Mutating a minibinder against a cyanobacterial DUF4440 protein

The target, a DUF4440 domain-containing protein from Cyanophyceae: MNVFAEFDGDEELSPNRWGMRYGKIMSQNKNKNIDNAISMKKIIQDLEECIRKAQLSNDVNTLDELISNQLQFVFLDGSVASKSDDLEAHRNKIVIFHSITFTDQIIQTFENLATVTVKAEISGTMNGQSFHGYYRYGRTWAMLNGQWQLIAGNVVQLPESHK

The starting binder, 78 residues long: MKPLSPERRAQVRRQVRLMAANPRLEARLRRLLRSAGFTDEEIDELIRSAREGEDGDYPDIYEYLYEVFPSMAFEFLI

Predicted structure:
């Protein structure tokens, strides 16, 4: 049967009938995609809070669960840190963090990936000396083997005028 | 710049010892110091002296590290 057999007589003004049928299908698919995106954003928000708290408390066990073995993290000096680099730094308490506060968080979600940018205000001590600064972090989370894991990131320093 | 007190030099030695306790952290420290222009001789002496609990022969590397450690701390947060 051809496309014209789907039109009713008076309803041939029914671009409505075609539009309504396609519109209903597209609306249902759009709503499901929106609900999935909202649900994923909540999951990523919770992961971001988990990693914030774990880093603040040197919680190596939680970091081990959240960070992919294939992590590549680029620091301001251009160095690339692995998962092992991060875990060993926390185990040895190379830095003690006192405060980590996230603002201006942007989360974008894809089927099995999410990207995050976030402004971080950070304070703590290293070598017994206090530090405080403002930074912007980029992080990429991926669903790997049924688990969301951090696979990539980077940081830049923000000037004091951004506070 | 004012010379570091013996207490502040000891702080730097303890921090260096912490970082040098793991080969990955030691390699990272060496890379940072090389990028700052220190020679392998200066870096080797720093790490040796920190492990032994002694002052090293090169005071400029201690002054540098004391000055930059606070600004480097974000290099350990992902």
């Amino acid at each position: 049967m051809n496309v014209f057999a789907e039109f009713d007589g008076d309803e041939e003004l029914s671009p409505n009938r075609w539009g309504m049928r396609y519109g209903k299908i597209m609306s249902q698919n759009k709503n499901k995609n929106i609900d999935n995106a909202i649900s994923m954003k909540k999951i990523i928000q919770d992961l971001e809070e988990c990693i914030r708290k774990a880093q603040l408390s040197n919680d190596v066990n939680t970091l081990d669960e959240l960070i992919s073995n294939q992590l590549q993290f680029v620091f301001l000096d251009g160095s690339v840190a692995s998962k092992s680099d991060d875990l060993e730094a926390h185990r040895n308490k190379i830095v003690i963090f006192h405060s980590i506060t996230f603002t201006d968080q942007i989360i974008q979600t894809f089927e099995n990936l999410a990207t995050v940018t976030v402004k971080a205000e950070i304070s703590g001590t290293m070598n017994g000396q206090s530090f405080h600064g403002y930074y912007r972090y980029g992080r990429t989370w991926a669903m790997l083997n049924g688990q969301w894991q951090l696979i990539a990131g980077n940081v830049v320093q923000l000037p004091e005028s951004h506070k | 710049m004012k010379p570091l007190s013996p207490e502040r030099r000891a702080q730097v030695r303890r921090q260096v010892r912490l970082m040098a306790a793991n080969p990955r952290l030691e390699a990272r420290l060496r890379r940072l110091l090389r990028s700052a222009g220190f020679t392998d001789e200066e870096i080797d002496e720093l790490i040796r002296s920190a492990r032994e609990g002694e002052d090293g022969d090169y005071p400029d590397i201690y002054e540098y590290l004391y000055e930059v450690f606070p600004s480097m701390a974000f290099e350990f947060l992902i």

The site combines nonpolar target residues, including Phe73, Phe75, Ile94, Val95 and Met126, with polar ones such as Gln55, Asp85 and Asn127. The binder meets it with helices 1, 2 and 4 and a short C-terminal tail. Nothing here is measured: all structures and effects on binding come from a model. Each step mutates the reference, the best design so far, and is compared with it.

Q: What do F69V, E75K and L77F do to binding?

A: They are predicted to impair it greatly, so the reference stays. In the starting binder, Phe69 touches target Met126 and Asn127, Glu75 lies near target Asp77, and Leu77 nestles against target Phe97 and Ile122. Lysine might relieve the repulsion between the acids, but the variant cannot be placed reliably, leaving the loss unexplained.

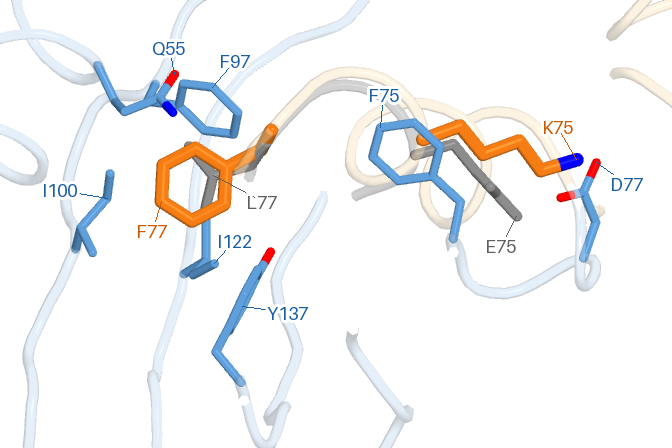
L77F and E75K near target Asp77, Phe97 and Tyr137, with old side chains gray, new ones orange and target residues blue. The close-ups each come from a single predicted structure, whose polar contacts are dashed; the text goes by what most predictions agree on, which may be fewer bonds.

Q: What would you expect from Q11R and L77T?

A: Much weaker predicted binding, and neither is kept. Binder Arg11 in helix 1 touches target Asn127 but lacks glutamine's hydrogen bond to its backbone. In the tail, the smaller Thr77 retains only target Phe97 among leucine's partners. Either loss could matter.

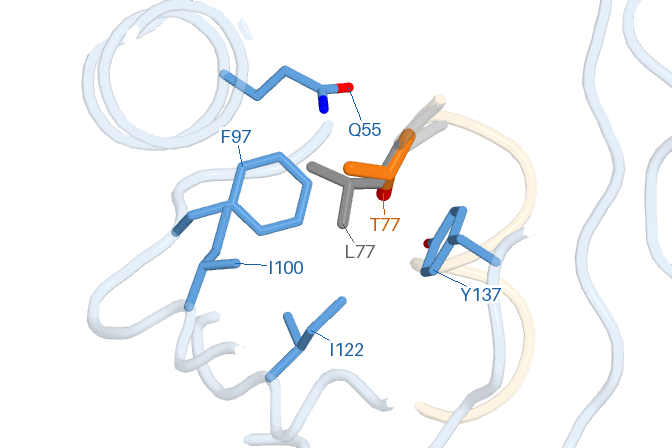
L77T among target Gln55, Phe97, Ile100, Ile122 and Tyr137.

Q: Consider L77T with I78V. Do they raise, lower or preserve binding?

A: They roughly preserve it in the model, and the reference stands. This time binder Thr77 hydrogen-bonds to target His90 and keeps the backbone bond to target Tyr137. The shorter Val78 loses target Ile67 and Phe75 but still meets Phe73 and Leu150. New polar contact may offset the reduced packing.

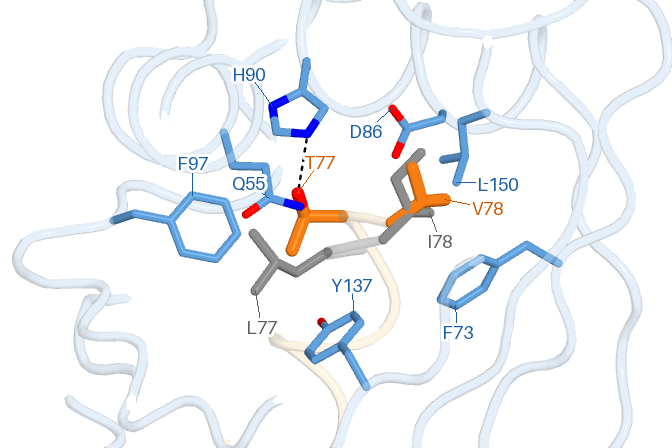
I78V and L77T with target Phe73, His90, Phe97 and Leu150.

Q: How do E75Y and I78V affect binding?

A: They sharply impair predicted binding and are dropped. Binder Tyr75 leaves target Phe75 and Asp77 for Val95, while binder Phe76 loses target Val95 and Met126. Val78 stays in its pocket and is tolerated in the previous step, so the tyrosine may be disturbing helix 4.

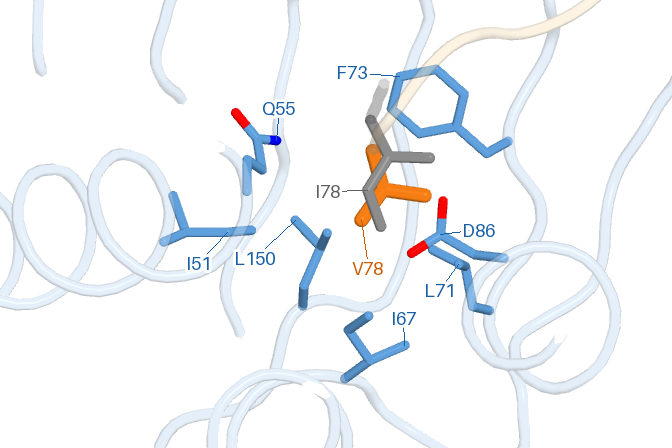
I78V among target Ile67, Leu71, Phe73 and Leu150.

Q: What, if anything, should F74L and F76M do to binding strength?

A: They are expected to weaken it, so neither stays. In helix 4, Leu74 gives up target Leu76 and Val155 for Ile122 and Phe131. Binder Met76 holds only target Ile94, whereas phenylalanine also reaches Ala89, Val95 and Met126. A flexible chain may cover this patch less well than a broad ring.

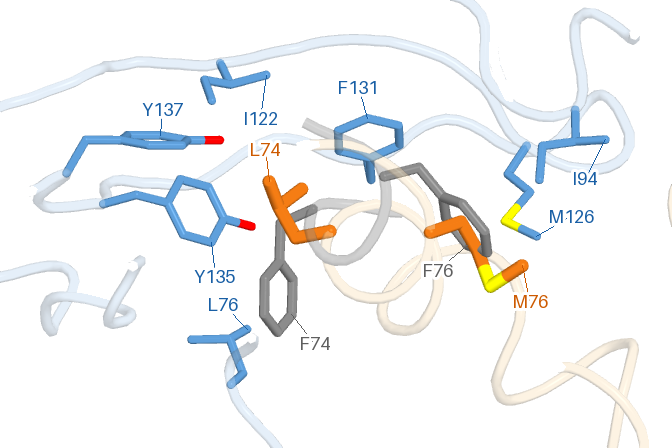
F76M and F74L near target Leu76, Ile94, Met126 and Phe131.

Q: Take R24H and F74I. Does binding rise, fall or hold?

A: Predicted binding rises, and both enter the reference. His24 in helix 2 loses arginine's salt bridge to target Asp85. Binder Ile74 keeps target Leu76 and Tyr135, while binder Glu75 gains a hydrogen bond to the backbone of that leucine. The smaller, branched side chain may seat helix 4 better, though neither mutation is tested alone.

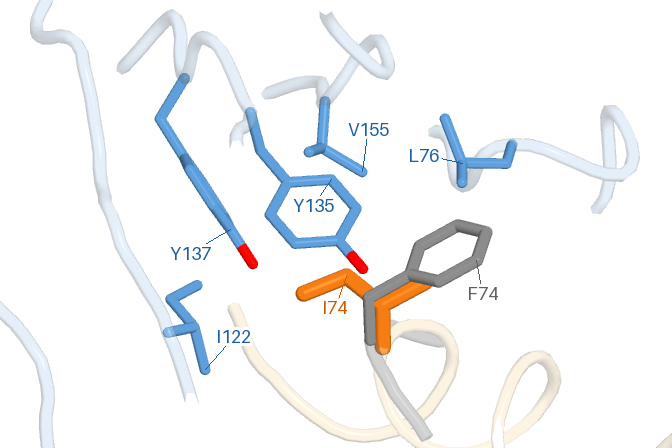
F74I beside target Leu76, Tyr135 and Val155.

Q: What is the effect of L25H, L77T and I78V?

A: They enhance computed binding, and all are carried forward. In helix 2, His25 trades leucine's contacts with target Glu88, Asn92 and Ile94 for a hydrogen bond to the backbone of target Asp85. Binder Arg28 gains a salt bridge to target Asp77, Thr77 bonds to target His90, and Val78 adds a backbone bond to target Asp86. The tail pair is roughly neutral earlier, which points toward His25, but the background has also changed.

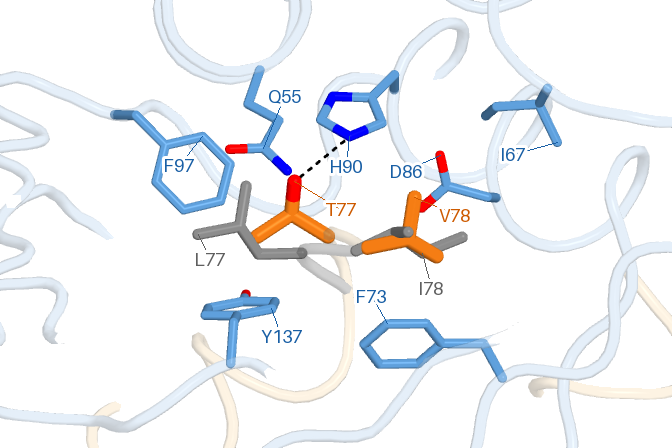
I78V and L77T near target Gln55, Asp86, His90 and Tyr137.

Q: What would you expect H25V and V78Y to do?

A: Weaken binding greatly, the model predicts, so both are discarded. Binder Val25 cannot supply histidine's hydrogen bond to target Asp85. Binder Tyr78 reaches further, to target Ile67, Leu71 and Ser82, but its bulk may strain the pocket. Extra contacts need not mean a better design.

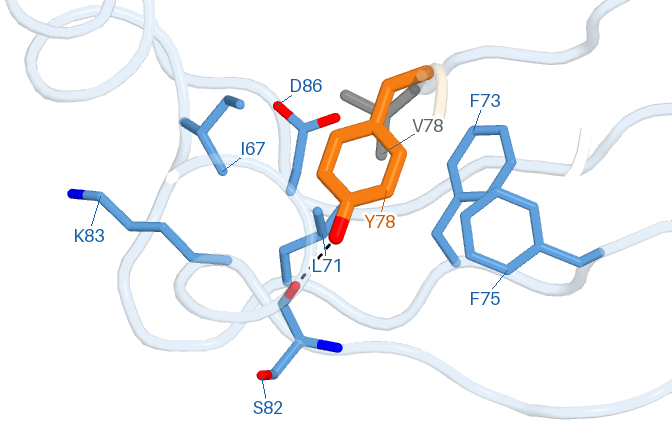
V78Y among target Ile67, Leu71, Phe73 and Ser82.

Q: Consider M72H and I74H. Is binding raised, lowered or preserved?

A: It is lowered steeply in the prediction, and the reference holds. Binder His72 scarcely reaches target Met126, against which methionine rests. Binder His74 keeps target Leu76 and Tyr135 but loses Tyr137 and Val155. Polar rings probably suit these greasy surfaces poorly.

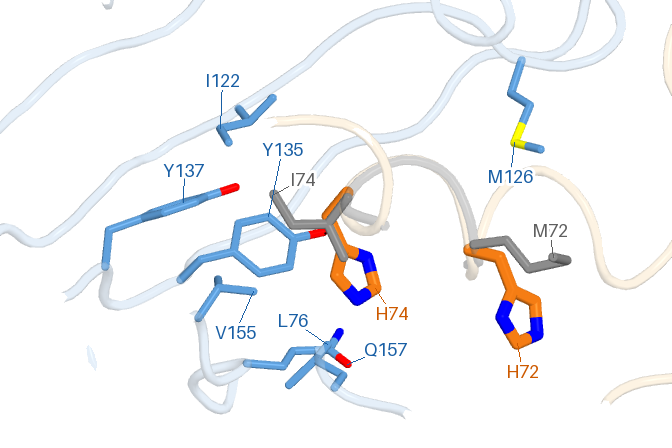
I74H and M72H near target Leu76, Met126, Tyr135 and Val155.

Q: What do A73M and F76L do to binding?

A: They are predicted to impair it severely and are left behind. Binder Ala73 and Phe76 share target Val95 and Met126 in the reference. Enlarging one while shrinking the other may spoil that fit, but there is no dependable model of the new complex.

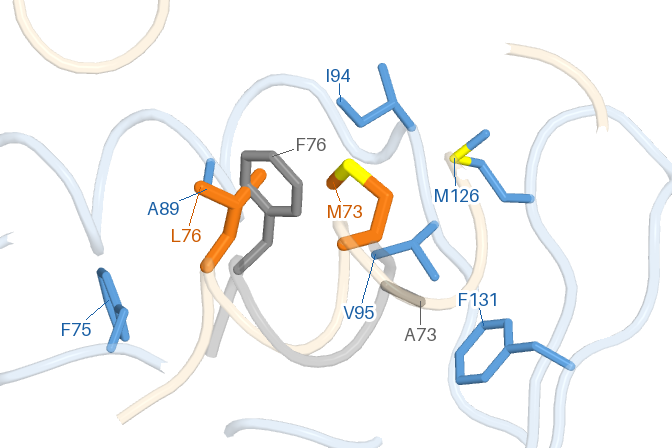
F76L and A73M beside target Ile94, Val95, Met126 and Phe131.

Q: How should I74W, T77Q and V78R change binding strength?

A: Expect a large drop, so none is adopted. The variant finds no trustworthy placement. Possibly tryptophan crowds target Leu76 and Tyr135, glutamine misses threonine's bond to target His90, or arginine buries a charge where valine meets target Phe73 and Leu150.

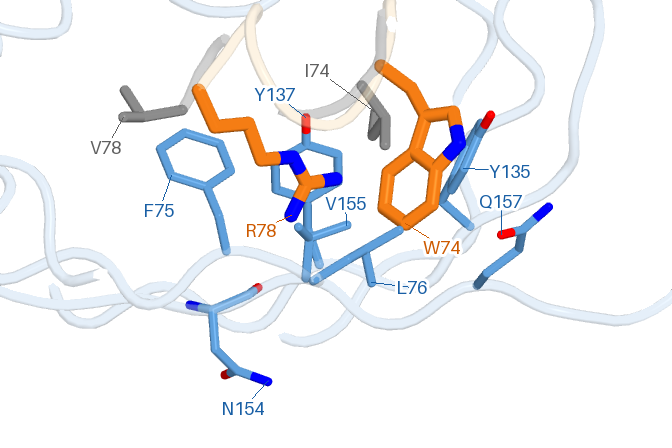
V78R and I74W laid onto the reference pose, near target Phe75, Leu76 and Tyr137.

Q: Take Q15K, M19L and R28Q. Does binding go up, go down or stay level?

A: Computed binding goes far down, and the reference is unchanged. There, binder Gln15 bonds to the backbones of target Ile94 and Asn127, Met19 touches target Ile94, and Arg28 pairs with target Asp77. Losing polar anchors could be responsible, but the variant's position is too uncertain to tell.

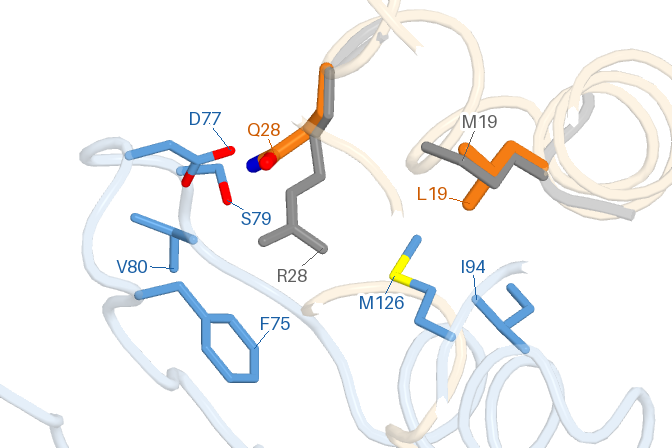
R28Q and M19L laid onto the reference pose, near target Asp77, Ser79 and Ile94.

Q: How do P70W and A73M affect binding?

A: They greatly impair modelled binding and are not kept. In helix 4, Trp70 retains target Gln129 and adds Phe131, while Met73 meets the same partners as alanine. Binder Gln11 loses its bond to target Asn127. These modest changes hardly explain the large loss, though crowding is plausible.

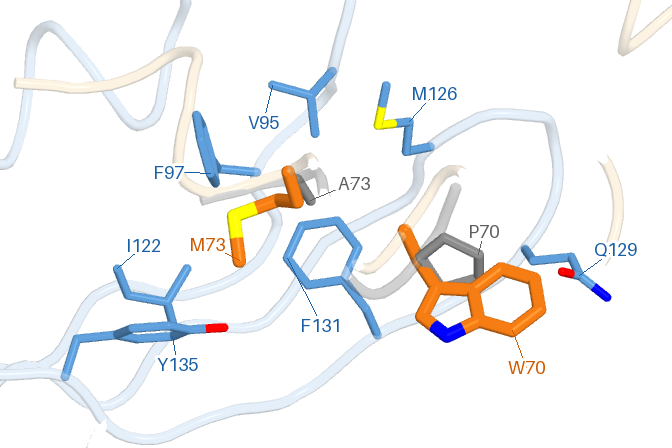
A73M and P70W with target Val95, Met126, Gln129 and Phe131.

Q: What would you expect from R28I and I74H?

A: Weaker predicted binding, so the reference remains. Binder Ile28 can form neither arginine's salt bridge to target Asp77 nor its hydrogen bond to target Ser79. Binder His74 again loses target Tyr137 and Val155. Both may contribute.

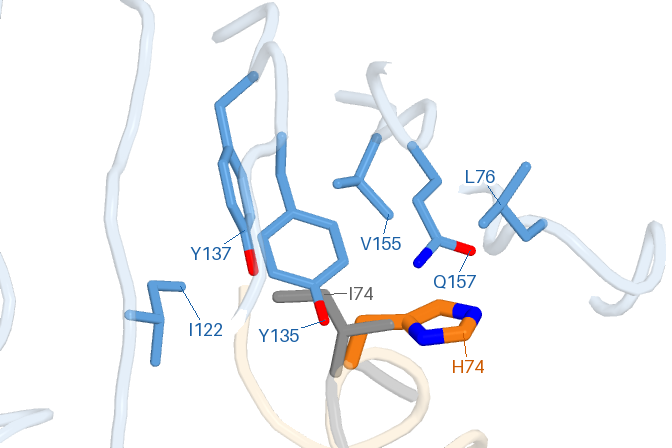
I74H beside target Leu76, Tyr135, Tyr137 and Val155.

Q: Consider Q11L and L18Y. Do they raise, lower or preserve binding?

A: They lower it in the model and are set aside. In helix 1, Tyr18 rests on target Asn92 and Ile94, which leucine only grazes, and bonds to the backbone of target Ala89. However, binder positions 11 and 15 both lose their hydrogen bonds to the target backbone, which may outweigh that gain.

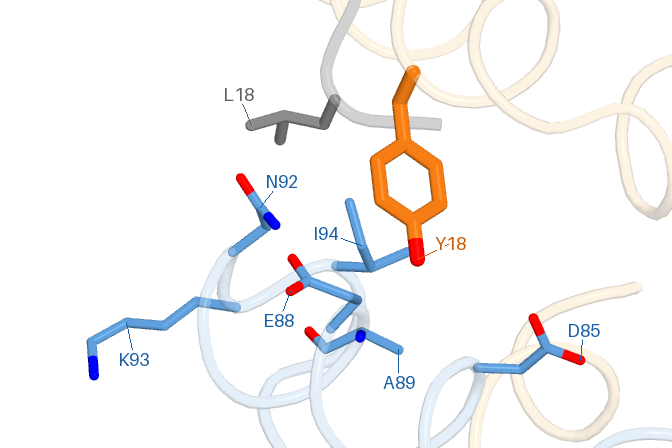
L18Y near target Ala89, Asn92, Lys93 and Ile94.

Q: What do A73E and V78S do to binding?

A: They are predicted to impair it greatly, so the reference stays. Binder Ala73 sits against target Val95, Met126 and Phe131, and binder Val78 against target Phe73, Phe75 and Leu150. A charged glutamate and a small, polar serine probably suit these nonpolar patches poorly, though the variant's own contacts cannot be modelled with confidence.

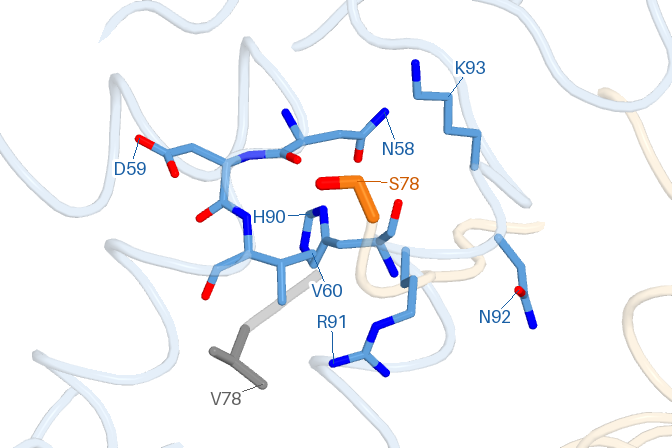
V78S laid onto the reference pose, with target Asn58, Asp59, Val60 and His90.

Q: What would you expect R28Q and I74L to do to binding strength?

A: They are predicted to weaken it, and neither is retained. Binder Gln28 hydrogen-bonds to target Asp77 and Ser79 but lacks the charge for a salt bridge. Binder Leu74 again leaves target Leu76 and Val155 for the Ile122 and Phe131 side. Lost charge, altered shape or both could be the cause.

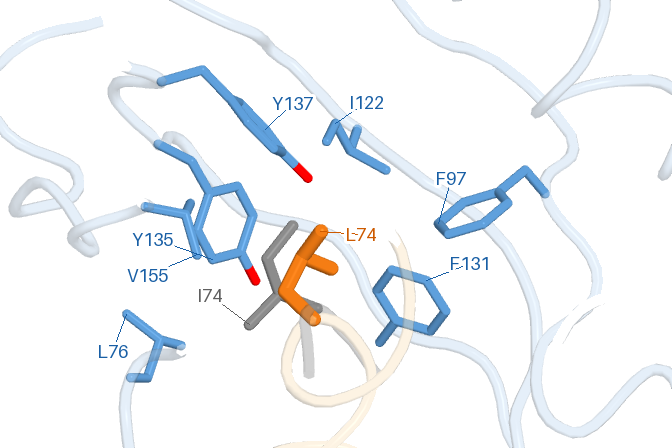
I74L among target Leu76, Phe97, Ile122, Phe131 and Val155.

The best design carries R24H, L25H, F74I, L77T and I78V, and is predicted to bind far better than the start: MKPLSPERRAQVRRQVRLMAANPHHEARLRRLLRSAGFTDEEIDELIRSAREGEDGDYPDIYEYLYEVFPSMAIEFTV

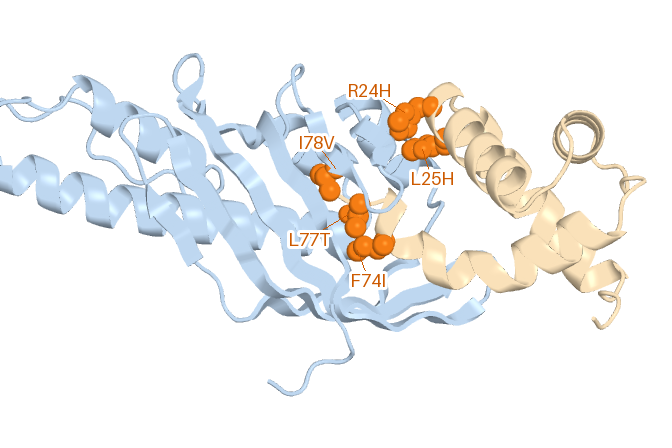
The final complex, with the target pale blue, the binder pale orange and side chains that differ from the start as orange spheres.

The predictions favor a closely fitted nonpolar face on binder helix 4: a small Ala73 and an aromatic Phe76 against target Val95 and Met126, with a branched Ile74 toward target Leu76 and Tyr135. The tail does well with Thr77 bonding to target His90 and a compact Val78 beside target Phe73 and Leu150, although leucine and isoleucine serve about equally in the starting background.

Around that core, they favor polar anchors: binder Gln11 and Gln15 for the target backbone at Asn127, histidines at binder positions 24 and 25 beside target Asp85, and a positive Arg28 facing target Asp77. Because the mutations come in groups, these individual preferences are inferences. The combinations to avoid add bulk at binder positions 70, 73 or 78, bring charged or polar side chains to 73 or 78, put histidine or leucine at 74, remove the ring at 76, or give up those anchors.